Engineer: How does an antibody grip a helix rich in alanine, with a few larger hydrophobic side chains, polar loops beside it and scattered charges? That is the problem posed by this site on an antibiotic biosynthesis monooxygenase from Actinomycetes.

The target: MAVIRMHRFRVARGDLETLLAQRKRLIDGIRIANPGLTETRLTRLEDGTYLDTWRWDRAEHMLAAIAAAQGIPLVDATEALMLDASALTGEIIDERA

The starting antibody Fv: VH: QVQLQESGPGLVKPSETLSLTCTVSGFTRTNYGVHWVRQAPGKGLEWLGVIFIEGLKYYNTPFTSRLTISVDTSKNQFSLKLSSVTAADTAVYYCARWTGSGFEHWGQGTLVTVSS VL: EIVLTQSPDFQSVTPKEKVTITCRASQSVSTRLHWYQQKPDQSPKLLIKHADELHSGIPSRFSGSGSGTDFTLTINSLEAEDAATYYCQQGRLMPFTFGQGTKLEIK

In silico complex, binder last:
């Protein structure tokens, strides 16, 4: 079953450009090293917070990638820019393009 | 200096539930996973599953109906329950912390014997 | 599930000799292959991470190589304390899996 992992967070003024650059490098590295990351989308919400949505084709691919990311400096540096972050994970039960 | 220590009863009767606790010291706020691995006497290592500090978990396929892994983040305690045990579940049970590059930290292991 | 097959299952070795242990994966694990040493009545000990990176505190006579499906652990100039069982383990896909083990004994 395909799954979505979402992070909601704030970004300090002046940090968005750095976050976008680090996020690109992070996603590129994750896709090279791990199967199953099919889509990412970073959205600015009406209240000024951000929602980062990552789609994985299988939960086991997502979980292995999360385990592989632990302790990697680029991951830590990117997460440091995501203030007051929270995460949700869910199974995709219906999806239409 | 992360340290892991398994605890629980060493003897469990067949058909009952095996219950173990892994206490982790040196906890950080980084999202990490605690894995459970067992080793039957004279046999190789068998991966059972993982739980991440945020509650995400995955169980190895043979155990999906009998295994429950949980975490209490306020106590840095991870729990394993394996229901309906038989003699085949006799093993040393380890908890181990994955650090992105392998299982760098292991508990000392606890032997659980399933016997009447 | 990714099956890891080690070779040999058992080897009796003279001290100071070079030892090679292989691990073959049923599908690519990229470089997400790790090696462990386990002595009797002890927890496994990480030796090599990511196929070829020596873990901190491990003697330099240990080395690893490989990528994809074929991996090798090498012990240059075996010492008596290296008598143990060695396991490979993949961390590319869940469920994580271990090889069946290679037991080394000293002649």

Analyst: Every structure and binding effect here is a model's prediction, plausible but unmeasured. Numbering runs sequentially along each chain, without an antibody scheme. At the start, heavy-chain F52, L56 and Y58 and light-chain M94 surround target L63, while heavy-chain E54 forms a salt bridge with target R5.

Engineer: Suppose someone swaps in heavy-chain Y32L and F52Y with light-chain R92V. Is that an upgrade?

Analyst: No, a predicted downgrade. In the parent sequence, heavy-chain Y32 grazes target Q70, heavy-chain F52 lies against target L63, I66 and A67, and light-chain R92 meets target P35. The candidate has no reliable placement, so no single mutation can be blamed.

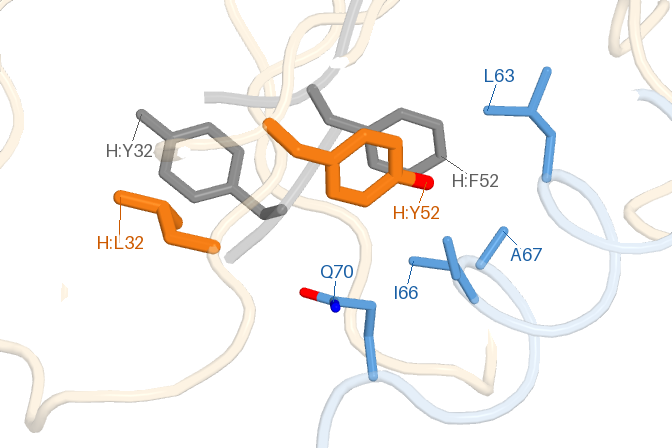
Heavy-chain F52Y and Y32L near target L63, I66, A67 and Q70, with old side chains gray, new ones orange and target residues blue. These views use one predicted model apiece and draw its polar contacts as dashes; the text goes by what most predictions agree on, which may be fewer bonds.

Engineer: Compare heavy-chain Y58P with the parent sequence. Which binds more tightly?

Analyst: The parent sequence, by prediction. Its CDR-H2 tyrosine covers target E60 and L63. Proline removes that aromatic surface and constrains the backbone, which may be why no clear binding mode emerges.

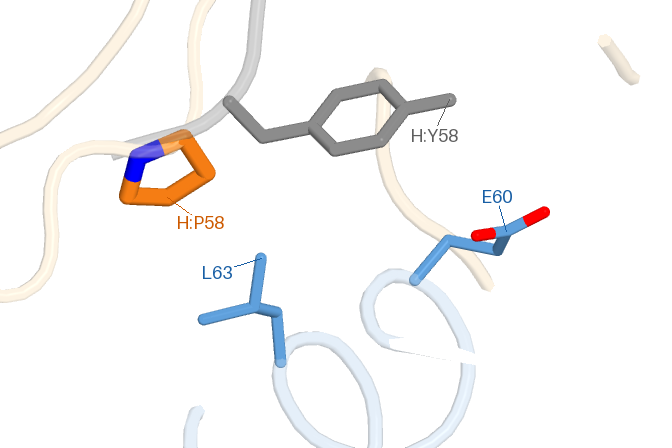
Heavy-chain Y58P beside target E60 and L63.

Engineer: Does binding survive heavy-chain Y32R and F52Y intact?

Analyst: No, it is predicted to weaken. The side chains facing target Q70 and the L63 patch change together again, and the new geometry is uncertain. Either mutation could be responsible.

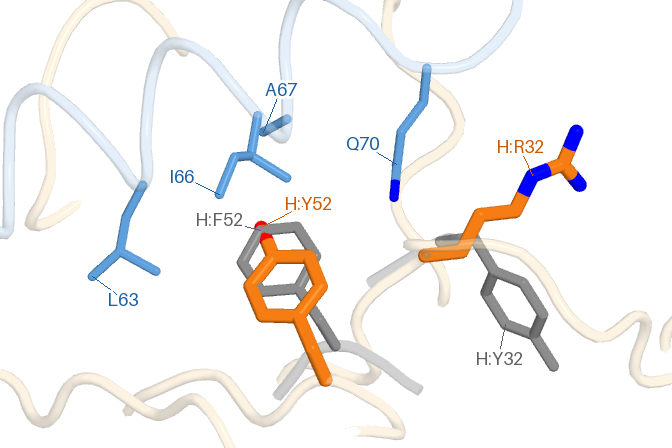
Heavy-chain F52Y and Y32R with target L63, I66, A67 and Q70.

Engineer: Tell me whether heavy-chain G33P with E54R leaves binding better or worse.

Analyst: Worse, in the model, with no dependable pose. Arginine puts a positive charge where glutamate pairs with target R5, so repulsion is plausible. Proline could also distort CDR-H1 where the glycine brushes target Q70.

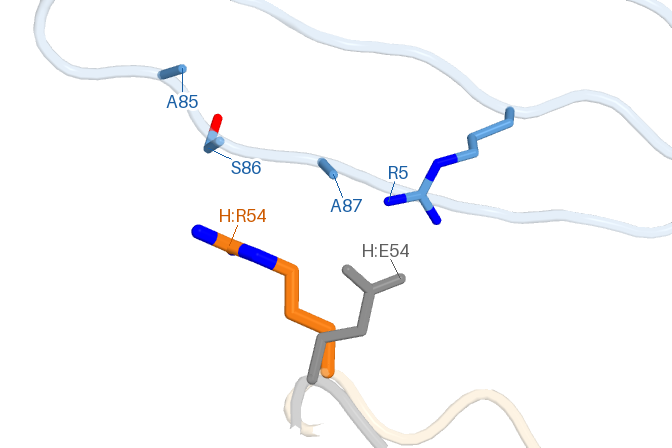
Heavy-chain E54R overlaid on the parent pose, near target R5, A85, S86 and A87.

Engineer: Will the target be bound less tightly after light-chain M94Y?

Analyst: Yes, less tightly, as computed. This CDR-L3 methionine rests on target L63. A rigid ring may not fit where a flexible chain does, though the tyrosine's contacts are unresolved.

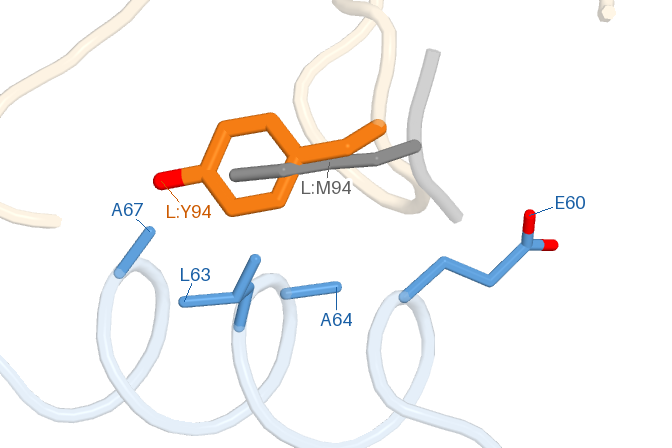
Light-chain M94Y with target E60, L63, A64 and A67.

Engineer: Suppose heavy-chain R29P and F52W go in. Is that an upgrade?

Analyst: Yes, a predicted upgrade, and this becomes the parent sequence. Tryptophan meets the same target L63, I66 and A67 as phenylalanine, perhaps covering them more fully, and light-chain M94 now reaches target E60. Heavy-chain position 29 has no steady contact either way, but proline might stiffen CDR-H1, so the credit stays with the pair.

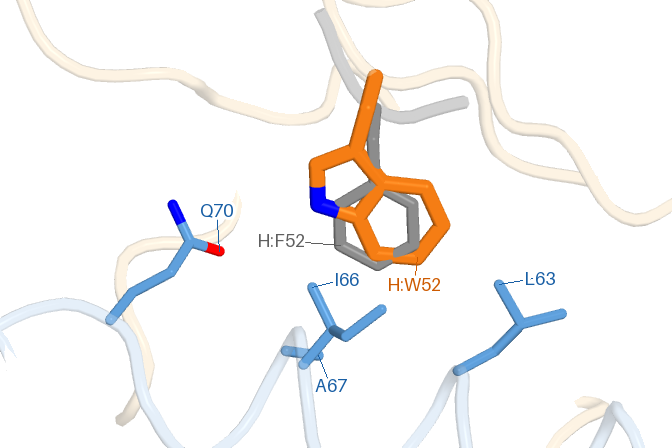
Heavy-chain F52W with target L63, I66, A67 and Q70.

Engineer: Which binds more tightly, that parent sequence or a candidate with heavy-chain W52Y and W98V plus light-chain D52S?

Analyst: The candidate is predicted to, and all three mutations carry forward. Heavy-chain Y52 keeps target L63 and I66, loses A67 and hydrogen-bonds to the L63 backbone. In CDR-H3, valine gives up tryptophan's hydrogen bond to the target A67 backbone but touches both A67 and Q70.

Nearby, heavy-chain G100 and S101 gain backbone-to-backbone hydrogen bonds with target Q70 and A67 respectively, and the serine meets target A68. The smaller valine may let the loop settle closer. Light-chain M94 loses target E60, and light-chain position 52 has no stable contact before or after.

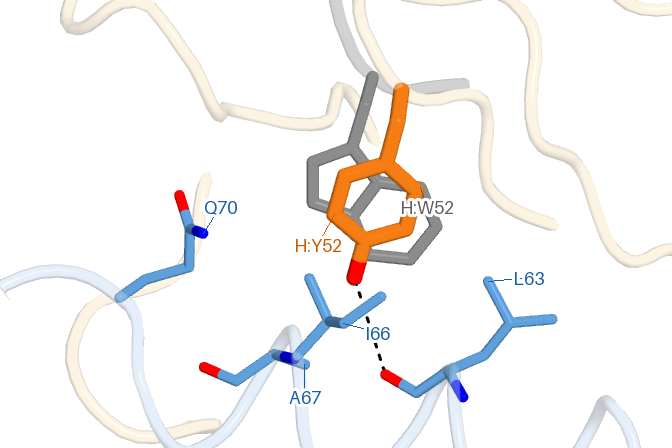
Heavy-chain W52Y with target L63, I66, A67 and Q70.

Engineer: Does binding survive heavy-chain Y32N and Y52G with light-chain L93N?

Analyst: No, predicted binding weakens sharply, and the pose is undetermined. Glycine removes the ring on target L63 and I66, a likely cost. Heavy-chain Y32 only skims target Q70, as light-chain L93 does target P35, H61 and A64, but their replacements may contribute.

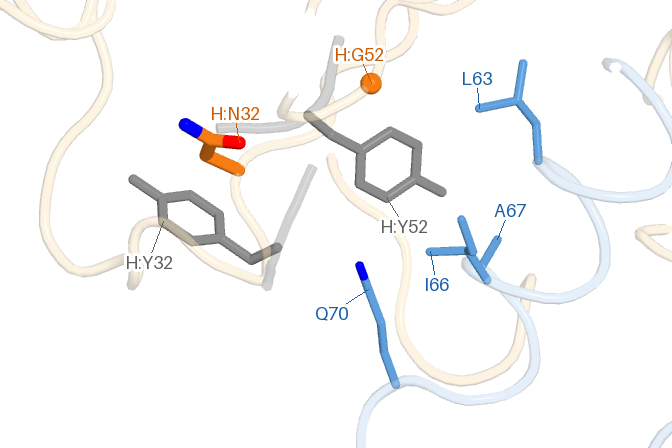
Heavy-chain Y52G and Y32N with target L63, I66, A67 and Q70.

Engineer: Does heavy-chain Y52W alone leave binding better or worse?

Analyst: Better, by prediction, and it is kept. Tryptophan gives up the hydrogen bond to target L63 but spans L63, I66 and A67, suggesting that coverage matters more. Heavy-chain T99 gains target G71, while heavy-chain L56 loses target M62 and heavy-chain S101 loses its backbone bond. This also points to heavy-chain W98V, light-chain D52S or both as the source of the earlier gain.

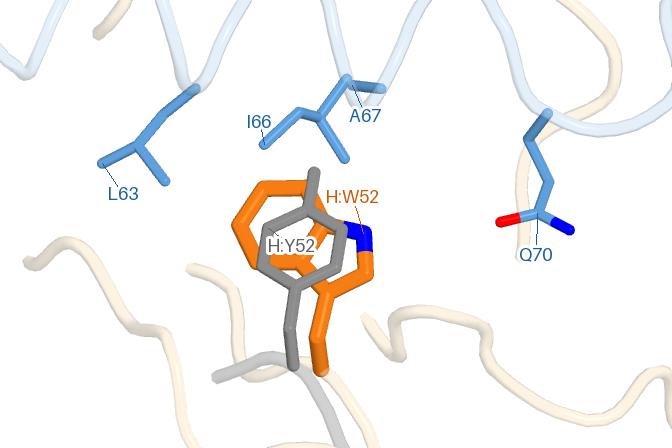
Heavy-chain Y52W with target L63, I66, A67 and Q70.

Engineer: Will the target be held less tightly after light-chain R32Y?

Analyst: No, more tightly in the model, so it joins the parent sequence. The CDR-L1 arginine hydrogen-bonds to target N34 and touches A68. Tyrosine does both and also lies against target A33 and N34, apparently adding surface without sacrificing the polar contact.

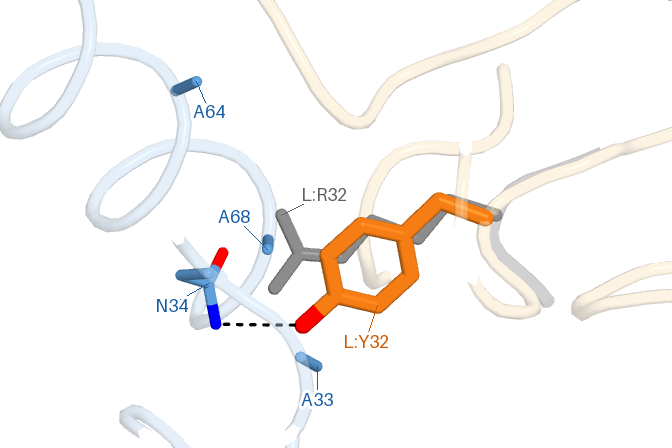
Light-chain R32Y with target A33, N34, A64 and A68.

Engineer: Suppose someone introduces heavy-chain E54L and S101Y. Is that an upgrade?

Analyst: No, a large predicted downgrade. Leucine cannot form the salt bridge to target R5, and tyrosine may crowd the spot where serine meets target A68. The candidate cannot be placed reliably, and the two effects remain entangled.

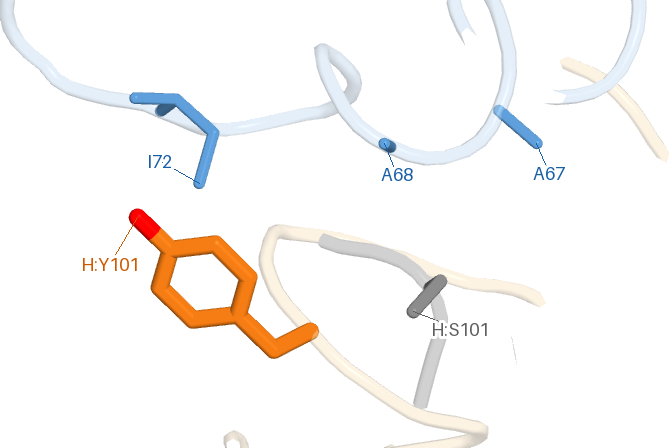
Heavy-chain S101Y overlaid on the parent pose, near target A67, A68 and I72.

Engineer: Compare light-chain R92Y with the parent sequence. Which binds more tightly?

Analyst: The parent sequence, by a wide predicted margin. Its arginine now hydrogen-bonds to the backbone of target A33, whereas tyrosine leans on P35. Heavy-chain E54 also loses target R5, and heavy-chain L56 loses target T89, suggesting that the whole antibody shifts.

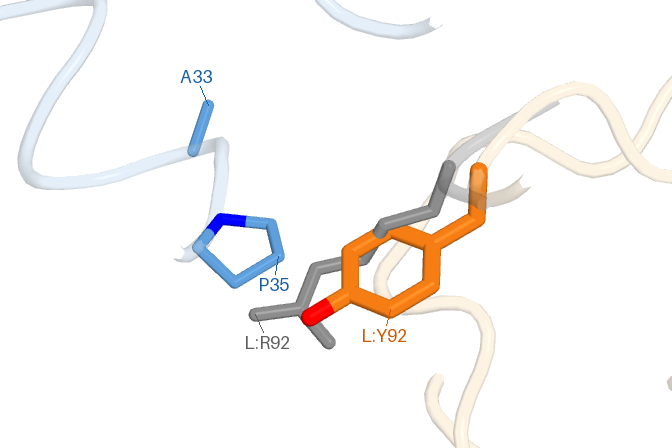
Light-chain R92Y beside target A33 and P35.

Engineer: Does binding come through heavy-chain E54Y intact?

Analyst: No, it is expected to weaken greatly. A neutral ring replaces the partner of target R5, and no trustworthy pose remains. With nothing else mutated, the lost charge pairing is a likely cause.

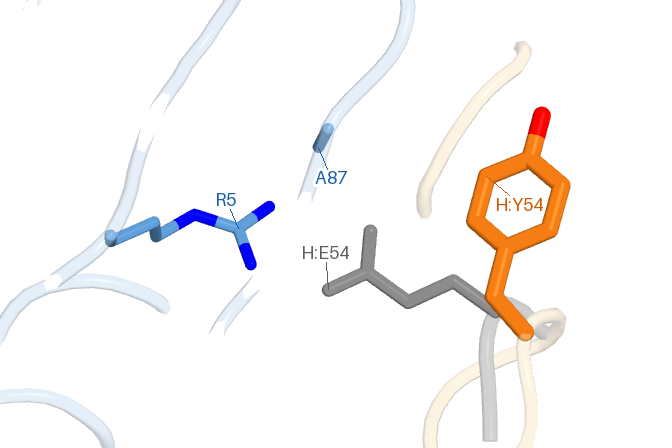
Heavy-chain E54Y overlaid on the parent pose, near target R5 and A87.

Engineer: Tell me whether light-chain G91L makes binding better or worse.

Analyst: Far worse, as modelled. The glycine makes only glancing contact with target A64, and leucine's position is uncertain, so contacts explain little. CDR-L3 may need glycine's small size or flexibility.

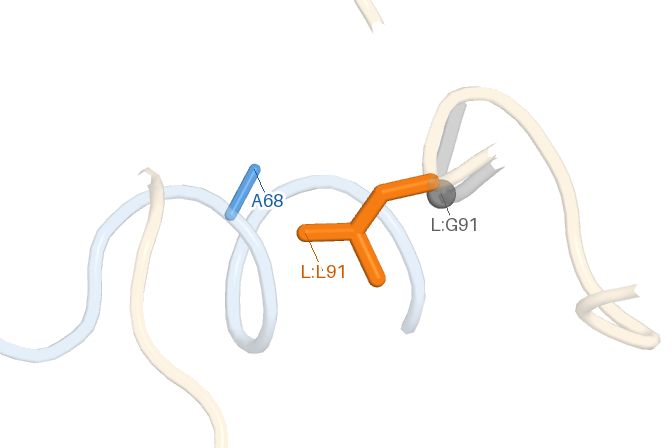
Light-chain G91L near target A68.

Engineer: Will the target be bound less tightly after heavy-chain V98Y?

Analyst: Yes, much less tightly, by prediction. Tyrosine keeps target A67 but loses Q70. Heavy-chain T99 and S101 come away from target G71 and A68, and light-chain L93 from target P35. As with the earlier tryptophan, a bulky ring may hold CDR-H3 off the surface.

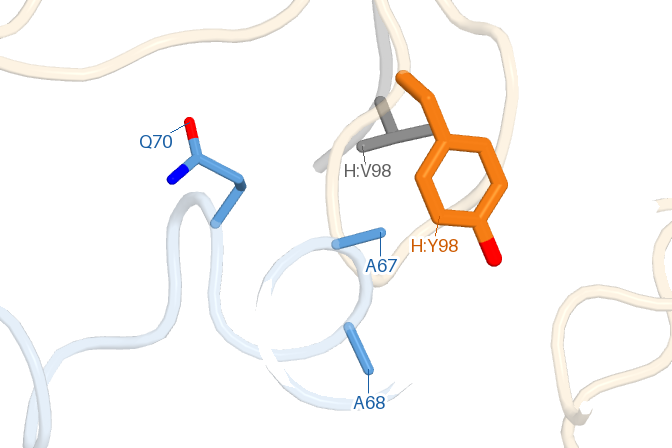
Heavy-chain V98Y with target A67, A68 and Q70.

Engineer: Would swapping in heavy-chain T99D be an upgrade?

Analyst: No, a steep computed downgrade. Threonine sits against target G71, while aspartate merely brushes Q70. Heavy-chain N31 and V98 lose their contacts with target Q70, and light-chain Y32 its hydrogen bond to target N34. A charge may be costly against this uncharged stretch of loop.

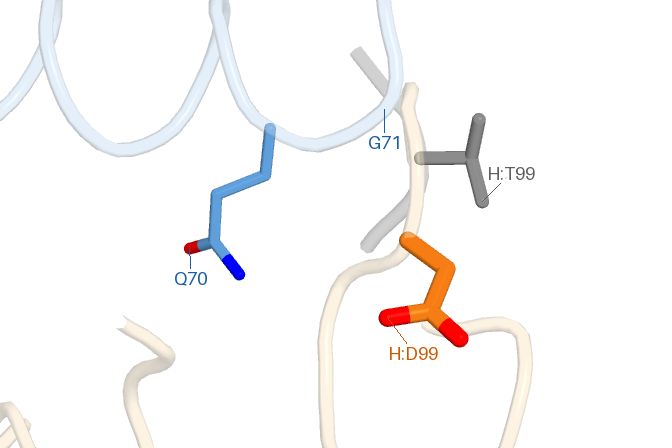
Heavy-chain T99D beside target Q70 and G71.

Engineer: Between heavy-chain E54W and the parent sequence, which binds more tightly?

Analyst: The prediction strongly favors the parent sequence. Tryptophan removes the salt bridge to target R5 and leaves the docking unclear. Aromatic bulk seems no substitute for the charge.

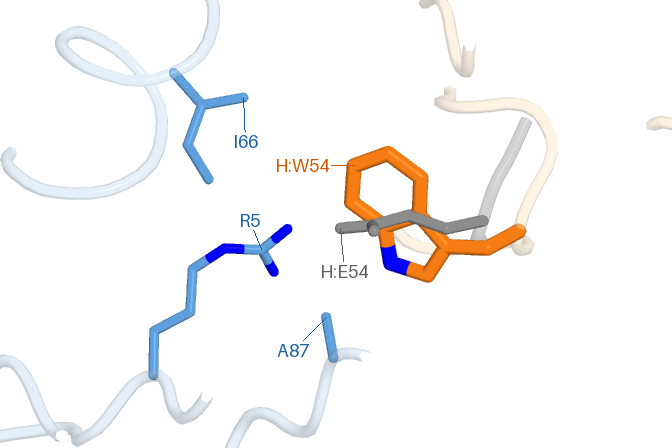
Heavy-chain E54W overlaid on the parent pose, near target R5, I66 and A87.

Engineer: Does binding survive heavy-chain T99Q intact?

Analyst: No, it weakens greatly in the model. Glutamine keeps the contact with target G71 and even adds a hydrogen bond to its backbone, so the contacts do not explain the result. Since aspartate also fares poorly, threonine's compact, branched shape may suit the loop.

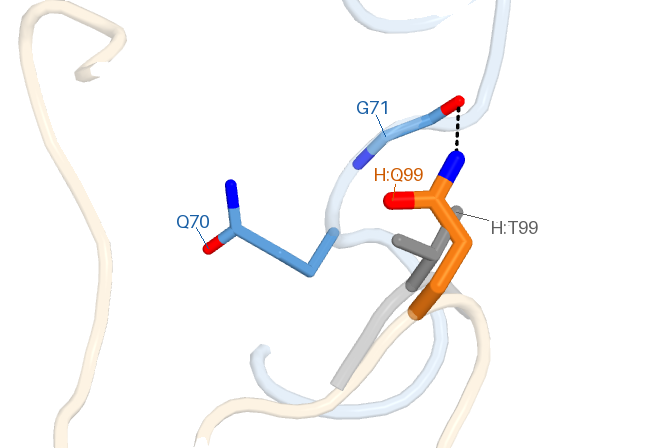
Heavy-chain T99Q beside target Q70 and G71.

Engineer: Which candidate is best overall?

Analyst: The one carrying heavy-chain R29P, F52W and W98V with light-chain R32Y and D52S. It is predicted to bind far better than the start, with a confidently modelled interface.

Its sequence: VH: QVQLQESGPGLVKPSETLSLTCTVSGFTPTNYGVHWVRQAPGKGLEWLGVIWIEGLKYYNTPFTSRLTISVDTSKNQFSLKLSSVTAADTAVYYCARVTGSGFEHWGQGTLVTVSS VL: EIVLTQSPDFQSVTPKEKVTITCRASQSVSTYLHWYQQKPDQSPKLLIKHASELHSGIPSRFSGSGSGTDFTLTINSLEAEDAATYYCQQGRLMPFTFGQGTKLEIK

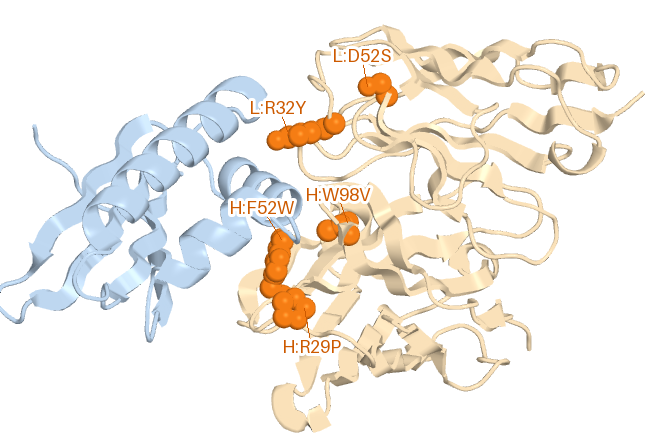
The whole final complex, with the target pale blue, the binder pale orange and side chains that differ from the start as orange spheres.

Engineer: What does this target want from a binder?

Analyst: The predictions favor broad hydrophobic cover around target L63, I66 and A67, from tryptophan at heavy-chain 52 supported by heavy-chain L56 and Y58 and light-chain M94 and F96. They favor glutamate at heavy-chain 54 opposite target R5, and compact residues at heavy-chain V98, T99, G100 and S101 following target A67, A68, Q70 and G71. Near target A33 and N34, they prefer tyrosine at light-chain 32 and arginine at light-chain 92, each supplying a hydrogen bond.

They argue against giving up the salt bridge, putting proline at heavy-chain 58, using aspartate or glutamine at heavy-chain 99, or adding bulk at heavy-chain 98 or light-chain 91 and 94. An extra hydrogen bond alone is no assurance of better predicted binding.